# Reshaping a nanobody against a bacterial PaaI family thioesterase

Target thioesterase: MPRMTIADIEALMDRHFPDWRNFSTLEGLTDRELTLRMPFKTQLLRTGGTISGPAMMALADTAAYFMTLALAGPVPGAATANLDIHFLARPRPGDIIATARMLRLGRRLAVSTVELRSDGSEDVVAHATVTYALPSRDAAH

Starting nanobody: QLQLVESGGGLVQAGGSMRLSCAASRNIGYYPMGWHRQAPGKQRELVAKIFRLWTYYADSVKGRFTISRDNTKNTVYLQMNSLKVEDTAVYYCAADDFFDDKDYWGQGTQVTVSS

Computed backbone of the complex, before any changes:
Amino acid sequence: MPRMTIADIEALMDRHFPDWRNFSTLEGLTDRELTLRMPFKTQLLRTGGTISGPAMMALADTAAYFMTLALAGPVPGAATANLDIHFLARPRPGDIIATARMLRLGRRLAVSTVELRSDGSEDVVAHATVTYALPSRDAAH
Amino acid sequence: QLQLVESGGGLVQAGGSMRLSCAASRNIGYYPMGWHRQAPGKQRELVAKIFRLWTYYADSVKGRFTISRDNTKNTVYLQMNSLKVEDTAVYYCAADDFFDDKDYWGQGTQVTVSS
């Protein structure tokens, strides 16, 4: 069961980094998965007219982070220990939908997968595994 | 306690460039980090902020300033290009403790842009 709702995550982000809304929309949350939309903007395109790898990496990281907040609650921030991404296709201009799922949530680590798809397509354009180091009580003090 | 120490400030001619550094006493990968500035007689304003893979810039500096960080050195940078006299201020590094609602501030570094 999620410890934070969509509204809880949005309120936290609105207080501390409100520009998150310019880059993403949190659209779905169950006890098993989170859905995050990256609205299309021409600034996301690489030379050649497809959405850039760095933009997809940022979306994957954000989706995994929100999944972690949803299940772990409003704990101290998480540092990215690893982000491993496979680019499986070059997405045309359009919104990208990230679906994150938690693989393991422990005391010191959170490991999620994220699948990225063009809006309206079943084909995965990128797949990521994201590992966060969760801070101890010493890091929070 | 997280401690932040700014460096790199000084005097620069208009149109010039300068890089500010903020050395942190602990791992900064957990914190939204930012730069604020305060000109004499004015309110302190947010200049740039970095969190995870996202950055934010005030309209007055967008396209001229770049925030970055090196987590292996626990350091945040502000690269300032095309400097204007209006950029003259004390620049402060800040860290936002996202979950404990605490802010950490450095002592500030003076940037003076001469015409």
């Amino acid at each position: 069961m999620p410890r934070m709702t969509i509204a809880d995550i949005e309120a936290l982000m609105d207080r501390h980094f409100p520009d998150w809304r310019n880059f993403s929309t949190l659209e779905g949350l169950t006890d098993r998965e989170l859905t995050l939309r990256m609205p299309f903007k021409t600034q996301l395109l690489r030379t050649g007219g497809t959405i850039s790898g760095p933009a997809m990496m940022a979306l994957a990281d954000t989706a995994a982070y929100f999944m972690t907040l949803a299940l772990a609650g409003p704990v101290p921030g998480a540092a990215t220990a690893n982000l491993d991404i496979h680019f499986l296709a070059r997405p045309r201009p359009g919104d990208i939908i990230a679906t994150a799922r938690m693989l393991r949530l422990g005391r010191r680590l959170a490991v999620s997968t994220v699948e990225l798809r063009s809006d309206g397509s079943e084909d995965v354009v990128a797949h990521a595994t994201v590992t966060y180091a969760l801070p101890s009580r010493d890091a929070a003090h | 306690q997280l401690q932040l120490v700014e460096s790199g400030g000084g005097l620069v001619q208009a149109g010039g460039s300068m890089r500010l550094s903020c050395a942190a006493s602990r791992n900064i990968g957990y914190y939204p980090m930012g730069w604020h500035r305060q000109a004499p007689g004015k309110q302190r304003e947010l200049v740039a902020k970095i969190f995870r893979l996202w950055t934010y810039y005030a309209d007055s500096v967008k396209g001229r300033f770049t925030i970055s960080r090196d987590n292996t050195k626990n350091t945040v940078y502000l690269q300032m290009n095309s400097l204007k006299v209006e950029d003259t201020a004390v620049y402060y590094c800040a860290a936002d403790d996202f979950f404990d609602d605490k802010d950490y501030w450095g002592q500030g570094t003076q940037v003076t842009v001469s015409s």

The site spans target helices, loops and strands, mixing aromatic residues such as Phe17 and Tyr65 with polar His16 and Asp61. The nanobody meets it through three binding loops, CDR1, CDR2 and CDR3. Numbering is sequential along each chain.

All structures and binding effects here are computed predictions, not laboratory measurements. Each step makes replacements in the baseline, the best binder so far.

## 1. What does p.Phe51Leu do?

It is predicted to diminish binding sharply. In CDR2, Phe51 rests against target Met13, Phe17 and Tyr65; with leucine, the binder cannot be placed reliably. A smaller, nonaromatic side chain may fit these rings poorly.

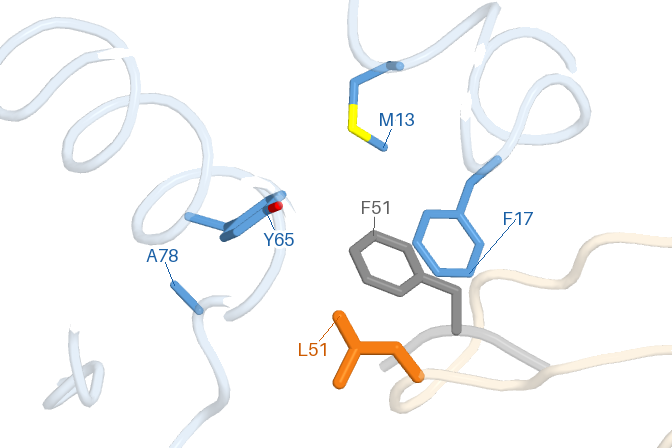
Binder p.Phe51Leu, old side chain gray and new orange, with target Met13, Phe17 and Tyr65 in blue. Here and below, any dashes link polar atoms that lie close in one sampled model; the discussion ignores those that don't recur across predictions.

## 2. How do p.Tyr30Leu, p.Trp54Tyr and p.Phe99Met fare?

Predicted binding diminishes greatly. Binder Tyr30 normally touches target Ala78 and Ala79, binder Trp54 hydrogen-bonds to target Thr62, and binder Phe99 covers a largely nonpolar patch. Shrinking all three may cost packing, but the new arrangement is uncertain.

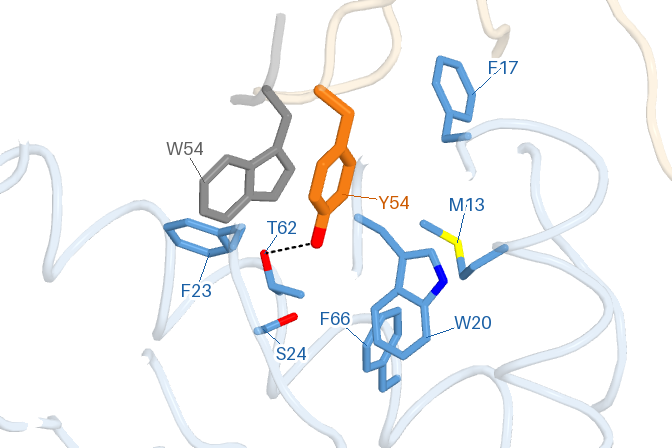
Replacement p.Trp54Tyr with target Phe17, Phe23 and Thr62.

## 3. What about p.Arg52Gly, p.Trp54Phe and p.Phe99Thr?

Together they are predicted to diminish binding severely, leaving no trustworthy complex. Glycine cannot supply the salt bridge from CDR2's Arg52 to target Asp61, though the other replacements may also contribute.

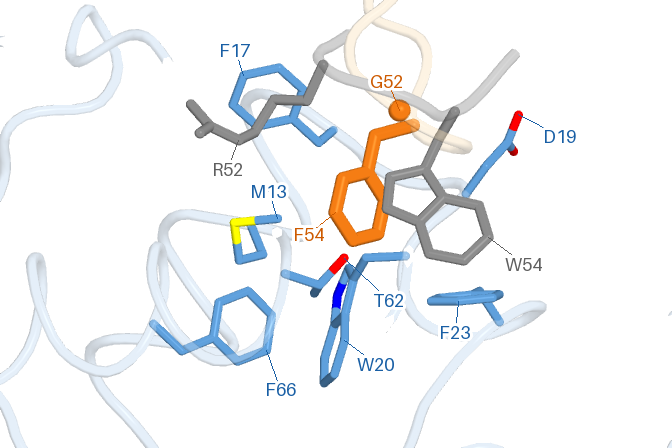
Replacements p.Trp54Phe and p.Arg52Gly with target Phe17, Trp20 and Phe23.

## 4. What follows from p.Trp54Phe, p.Thr55Ile and p.Phe99Asp?

Binding is predicted to diminish, and the new contacts are unresolved. Phenylalanine lacks the ring NH that tryptophan can offer target Thr62, but its effect is not isolated.

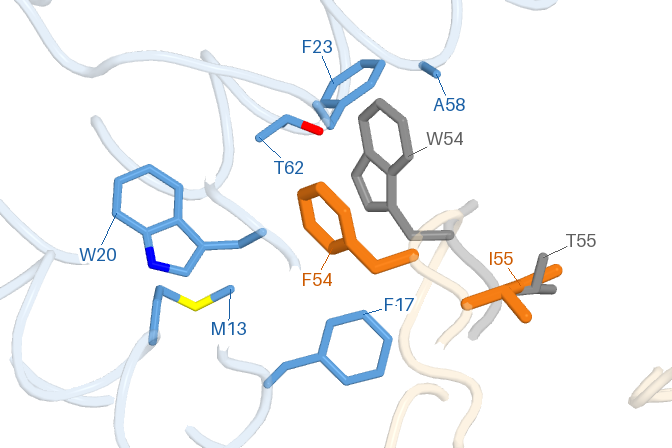
Replacements p.Trp54Phe and p.Thr55Ile with target Phe23 and Thr62.

## 5. How do p.Phe51Met, p.Arg52Asn and p.Phe98Trp perform?

This set greatly diminishes predicted binding. CDR2 loses a ring and a charge, while CDR3 gains bulk where it meets target Leu12 and His16. Without a dependable structure, the causes remain entangled.

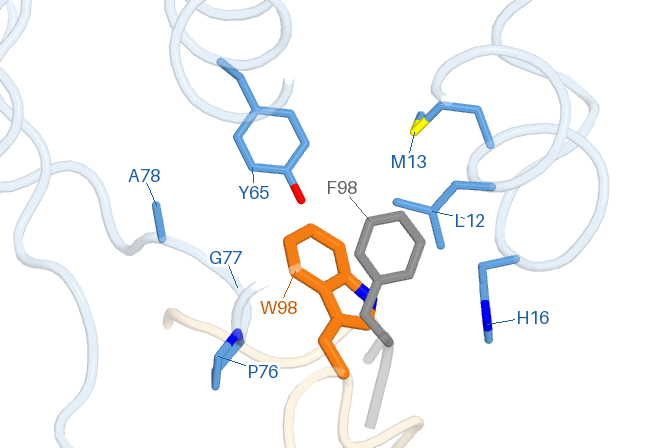
Replacement p.Phe98Trp, overlaid on the earlier pose, with target Leu12 and His16.

## 6. What happens with p.Arg52Ile?

It is predicted to diminish binding steeply, with no clear docking position. Besides pairing with target Asp61, binder Arg52 hydrogen-bonds to the target's Thr80, Tyr132 and Ala78 backbone. Isoleucine's hydrocarbon side chain cannot make these bonds, which probably explains the loss.

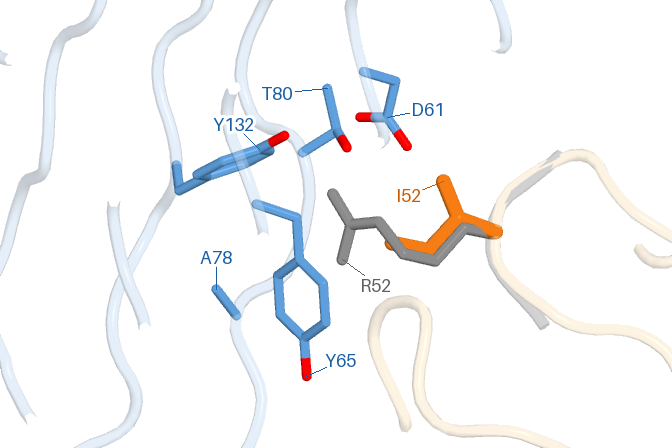
Replacement p.Arg52Ile, overlaid on the earlier pose, with target Asp61, Thr80 and Tyr132.

## 7. What do p.Thr55Arg, p.Tyr56Arg and p.Asp96Ser do?

Predicted binding stays about level, so they are not kept. Binder Arg56 gains a salt bridge to target Asp19, while binder Arg55 only grazes target Phe23. Binder positions 49, 96 and 98 lose hydrogen bonds to target His16, perhaps offsetting the gain.

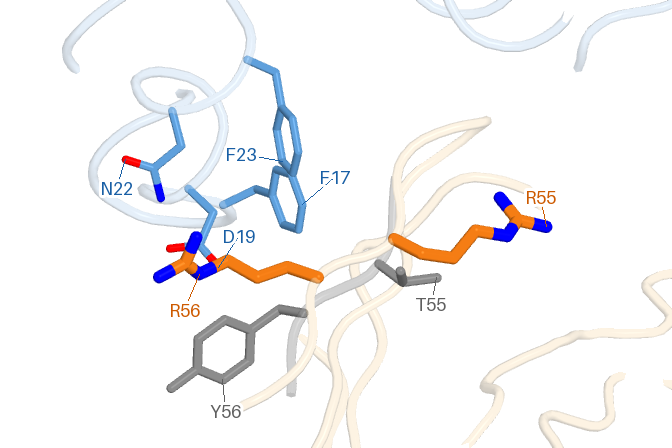
Replacements p.Tyr56Arg and p.Thr55Arg with target Asp19 and Phe23.

## 8. How does p.Phe99Asp fare alone?

It leaves predicted binding essentially unchanged and is set aside. CDR3's Phe99 lies against target Leu12, Leu69 and Pro74 through Gly77, whereas aspartate makes no lasting contact. That packing may be dispensable, or a new salt bridge from binder Lys49 to target Asp19 may compensate.

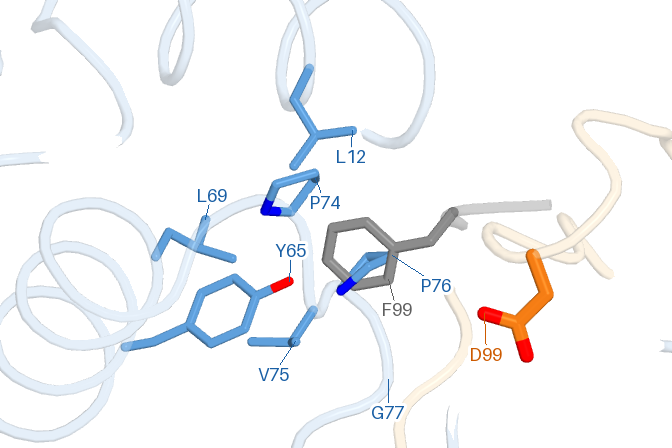
Replacement p.Phe99Asp with target Leu12, Leu69 and Pro76.

## 9. What about p.Asp100Gly?

Modelled binding hardly moves, and the starting design remains the baseline. Neither residue at this CDR3 position consistently touches the target, which may explain the tolerance.

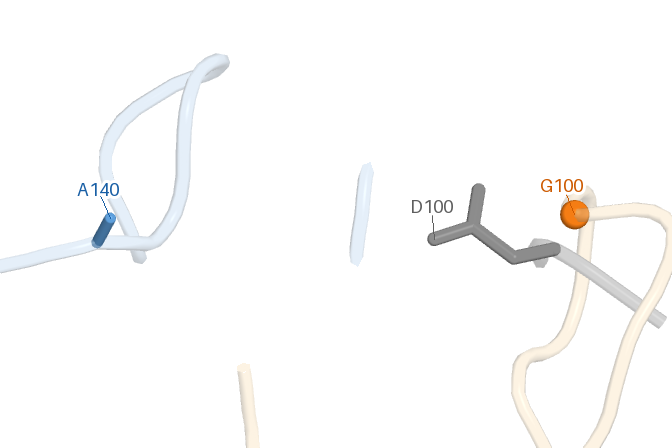
Replacement p.Asp100Gly with target Ala140.

## 10. What comes of p.Tyr30Val, p.Arg52Phe and p.Phe99Val?

They are predicted to diminish binding heavily, and the binder's placement becomes doubtful. Phenylalanine offers bulk but no charge for target Asp61, echoing step 6, although all three loops change here.

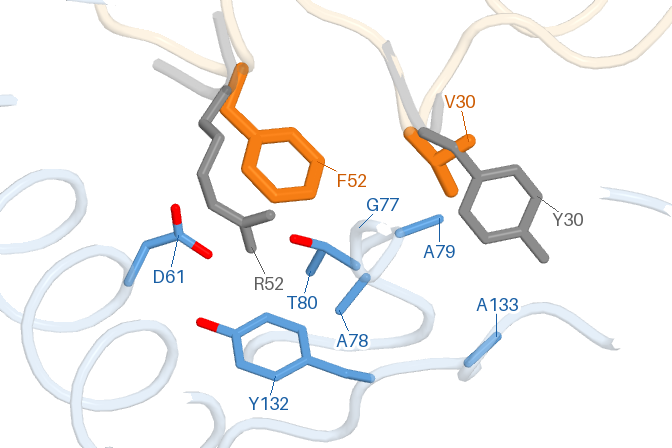
Replacements p.Arg52Phe and p.Tyr30Val, overlaid on the earlier pose, with target Asp61 and Ala79.

## 11. How do p.Phe51Val, p.Arg52Ala and p.Leu53Trp perform?

Predicted binding diminishes sharply, with no credible pose. Two CDR2 side chains that appear sensitive individually are shortened, and tryptophan might crowd target Met57 and Ala58, which the leucine touches.

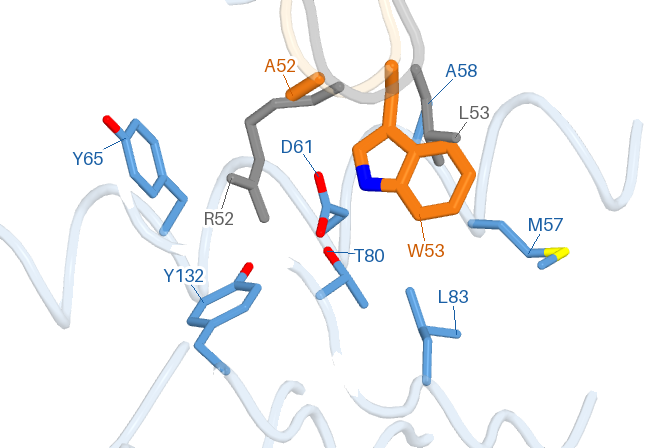
Replacements p.Leu53Trp and p.Arg52Ala, overlaid on the earlier pose, with target Met57, Ala58 and Asp61.

## 12. What follows from p.Tyr30Ser, p.Lys49Asp and p.Asp96Tyr?

The combination is predicted to diminish binding greatly. Binder Lys49 and Asp96 both hydrogen-bond to target His16 in the baseline. Disturbing them while trimming CDR1 may loosen the interface, but the new geometry is too uncertain to tell.

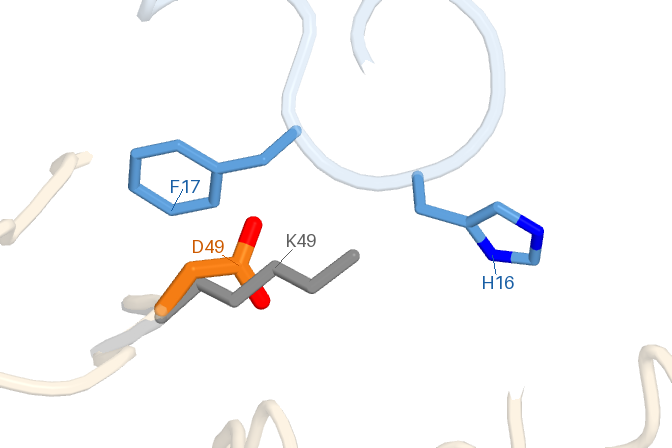
Replacement p.Lys49Asp, overlaid on the earlier pose, with target His16 and Phe17.

## 13. What do p.Leu53Ile, p.Asp97Thr and p.Phe98Leu do?

They are predicted to boost binding strongly, and all three enter the baseline. Binder position 53 shifts from target Met57 and Ala58 to target Phe23. In CDR3, Thr97 sheds a negative charge and brushes target Pro76, while Leu98 keeps touching target His16 but loses its backbone hydrogen bond and its contact with target Leu12.

Elsewhere, binder Tyr30 reaches target Leu134, and binder Trp54 trades target Phe23 and Ala58 for Met13. The interface may settle more comfortably overall; no single replacement can take the credit.

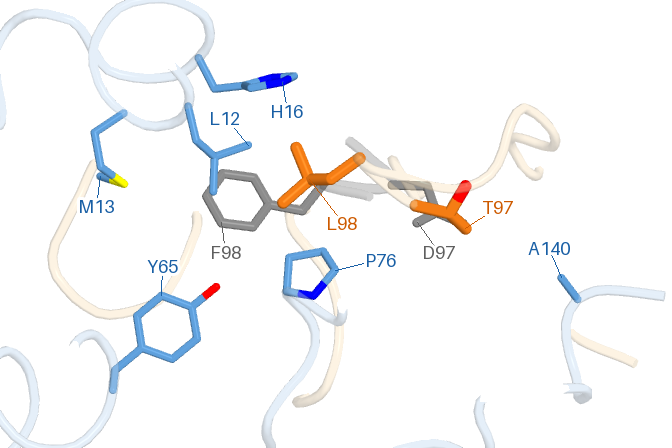
Replacements p.Phe98Leu and p.Asp97Thr with target Leu12, His16 and Pro76.

## 14. What happens with p.Pro32Val?

A large boost in binding is predicted, so valine joins the baseline. In CDR1, proline only skims target Phe17, whereas valine packs against it. Binder Thr97 now rests on target Pro76, and binder Leu98 recovers the links to target Leu12 and His16. The branched, nonpolar side chain probably fits the ring better, though freeing the backbone from proline may also help.

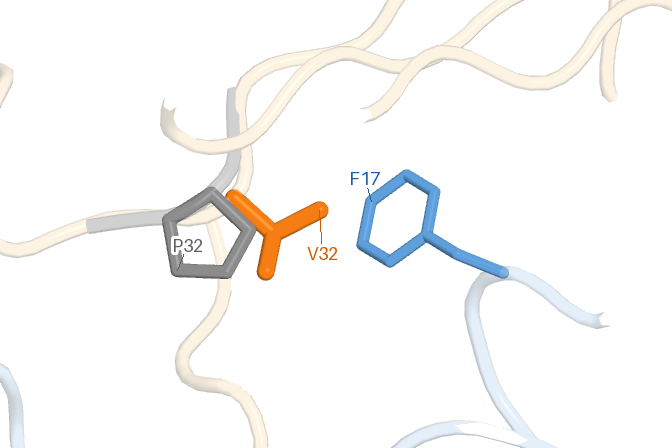
Replacement p.Pro32Val with target Phe17.

## 15. How does p.Lys49Asp fare alone?

It is predicted to diminish binding drastically, leaving the complex ill defined. CDR2's Lys49 hydrogen-bonds to target His16 and lies along target Phe17. Aspartate is probably too short for this, and target Asp19 may repel it.

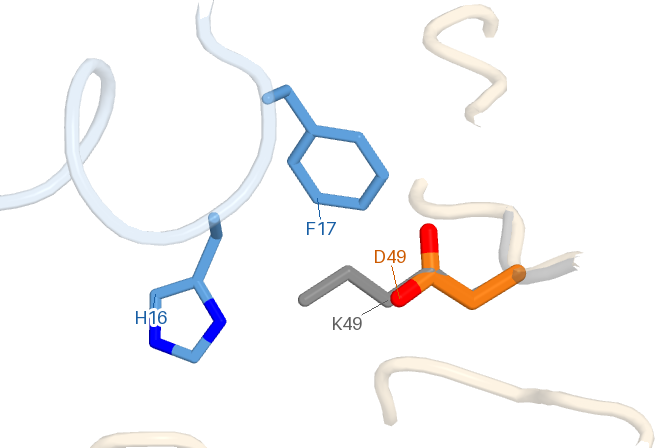
Replacement p.Lys49Asp, overlaid on the earlier pose, with target His16 and Phe17.

## 16. What does p.Arg52Asn do?

Predicted binding diminishes greatly. Asparagine retains a hydrogen bond to target Tyr132 but loses the links to target Asp61, Ala78 and Thr80, and binder Val32, Ile53 and Trp54 lose some packing. Polarity alone apparently cannot replace arginine's reach and charge.

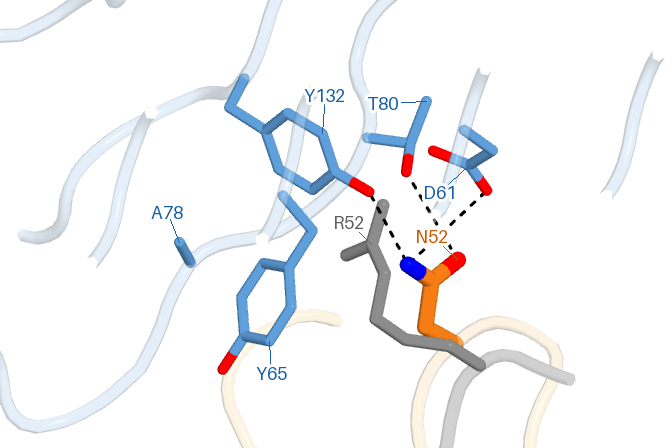
Replacement p.Arg52Asn with target Asp61, Thr80 and Tyr132.

## The resulting design

The best design comes from step 14. It carries p.Pro32Val, p.Leu53Ile, p.Asp97Thr and p.Phe98Leu, which together are predicted to boost binding greatly over the start, with a confidently modelled interface.

Final nanobody: QLQLVESGGGLVQAGGSMRLSCAASRNIGYYVMGWHRQAPGKQRELVAKIFRIWTYYADSVKGRFTISRDNTKNTVYLQMNSLKVEDTAVYYCAADTLFDDKDYWGQGTQVTVSS

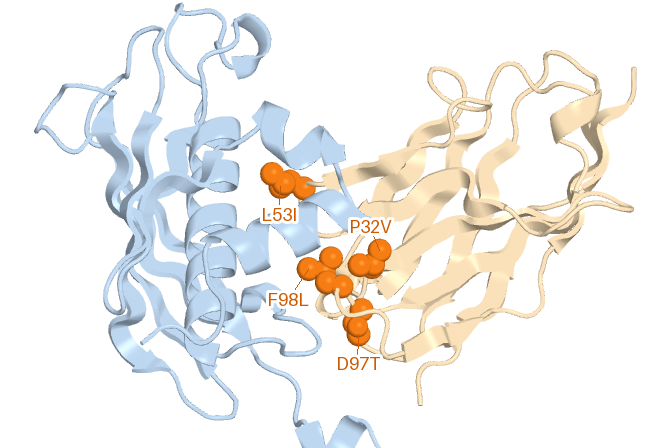
The final complex, with the target pale blue, the binder pale orange and changed side chains as orange spheres.

## What this target wants

The predictions favor a CDR2 with long, positive Arg52 reaching target Asp61, Lys49 beside target His16, and aromatic Phe51 against target Phe17 and Tyr65. They also favor compact, nonpolar Val32 in CDR1 against that same Phe17.

Binder Ile53, Thr97 and Leu98, all uncharged and branched, are supported as a set. Binder Tyr30 and Trp54 provide broad aromatic packing and seem worth keeping, although neither is varied alone. Binder positions 99 and 100 each tolerate a replacement in the starting design.

The predictions argue against shorter, uncharged residues at binder position 52, aspartate at 49 and leucine at 51.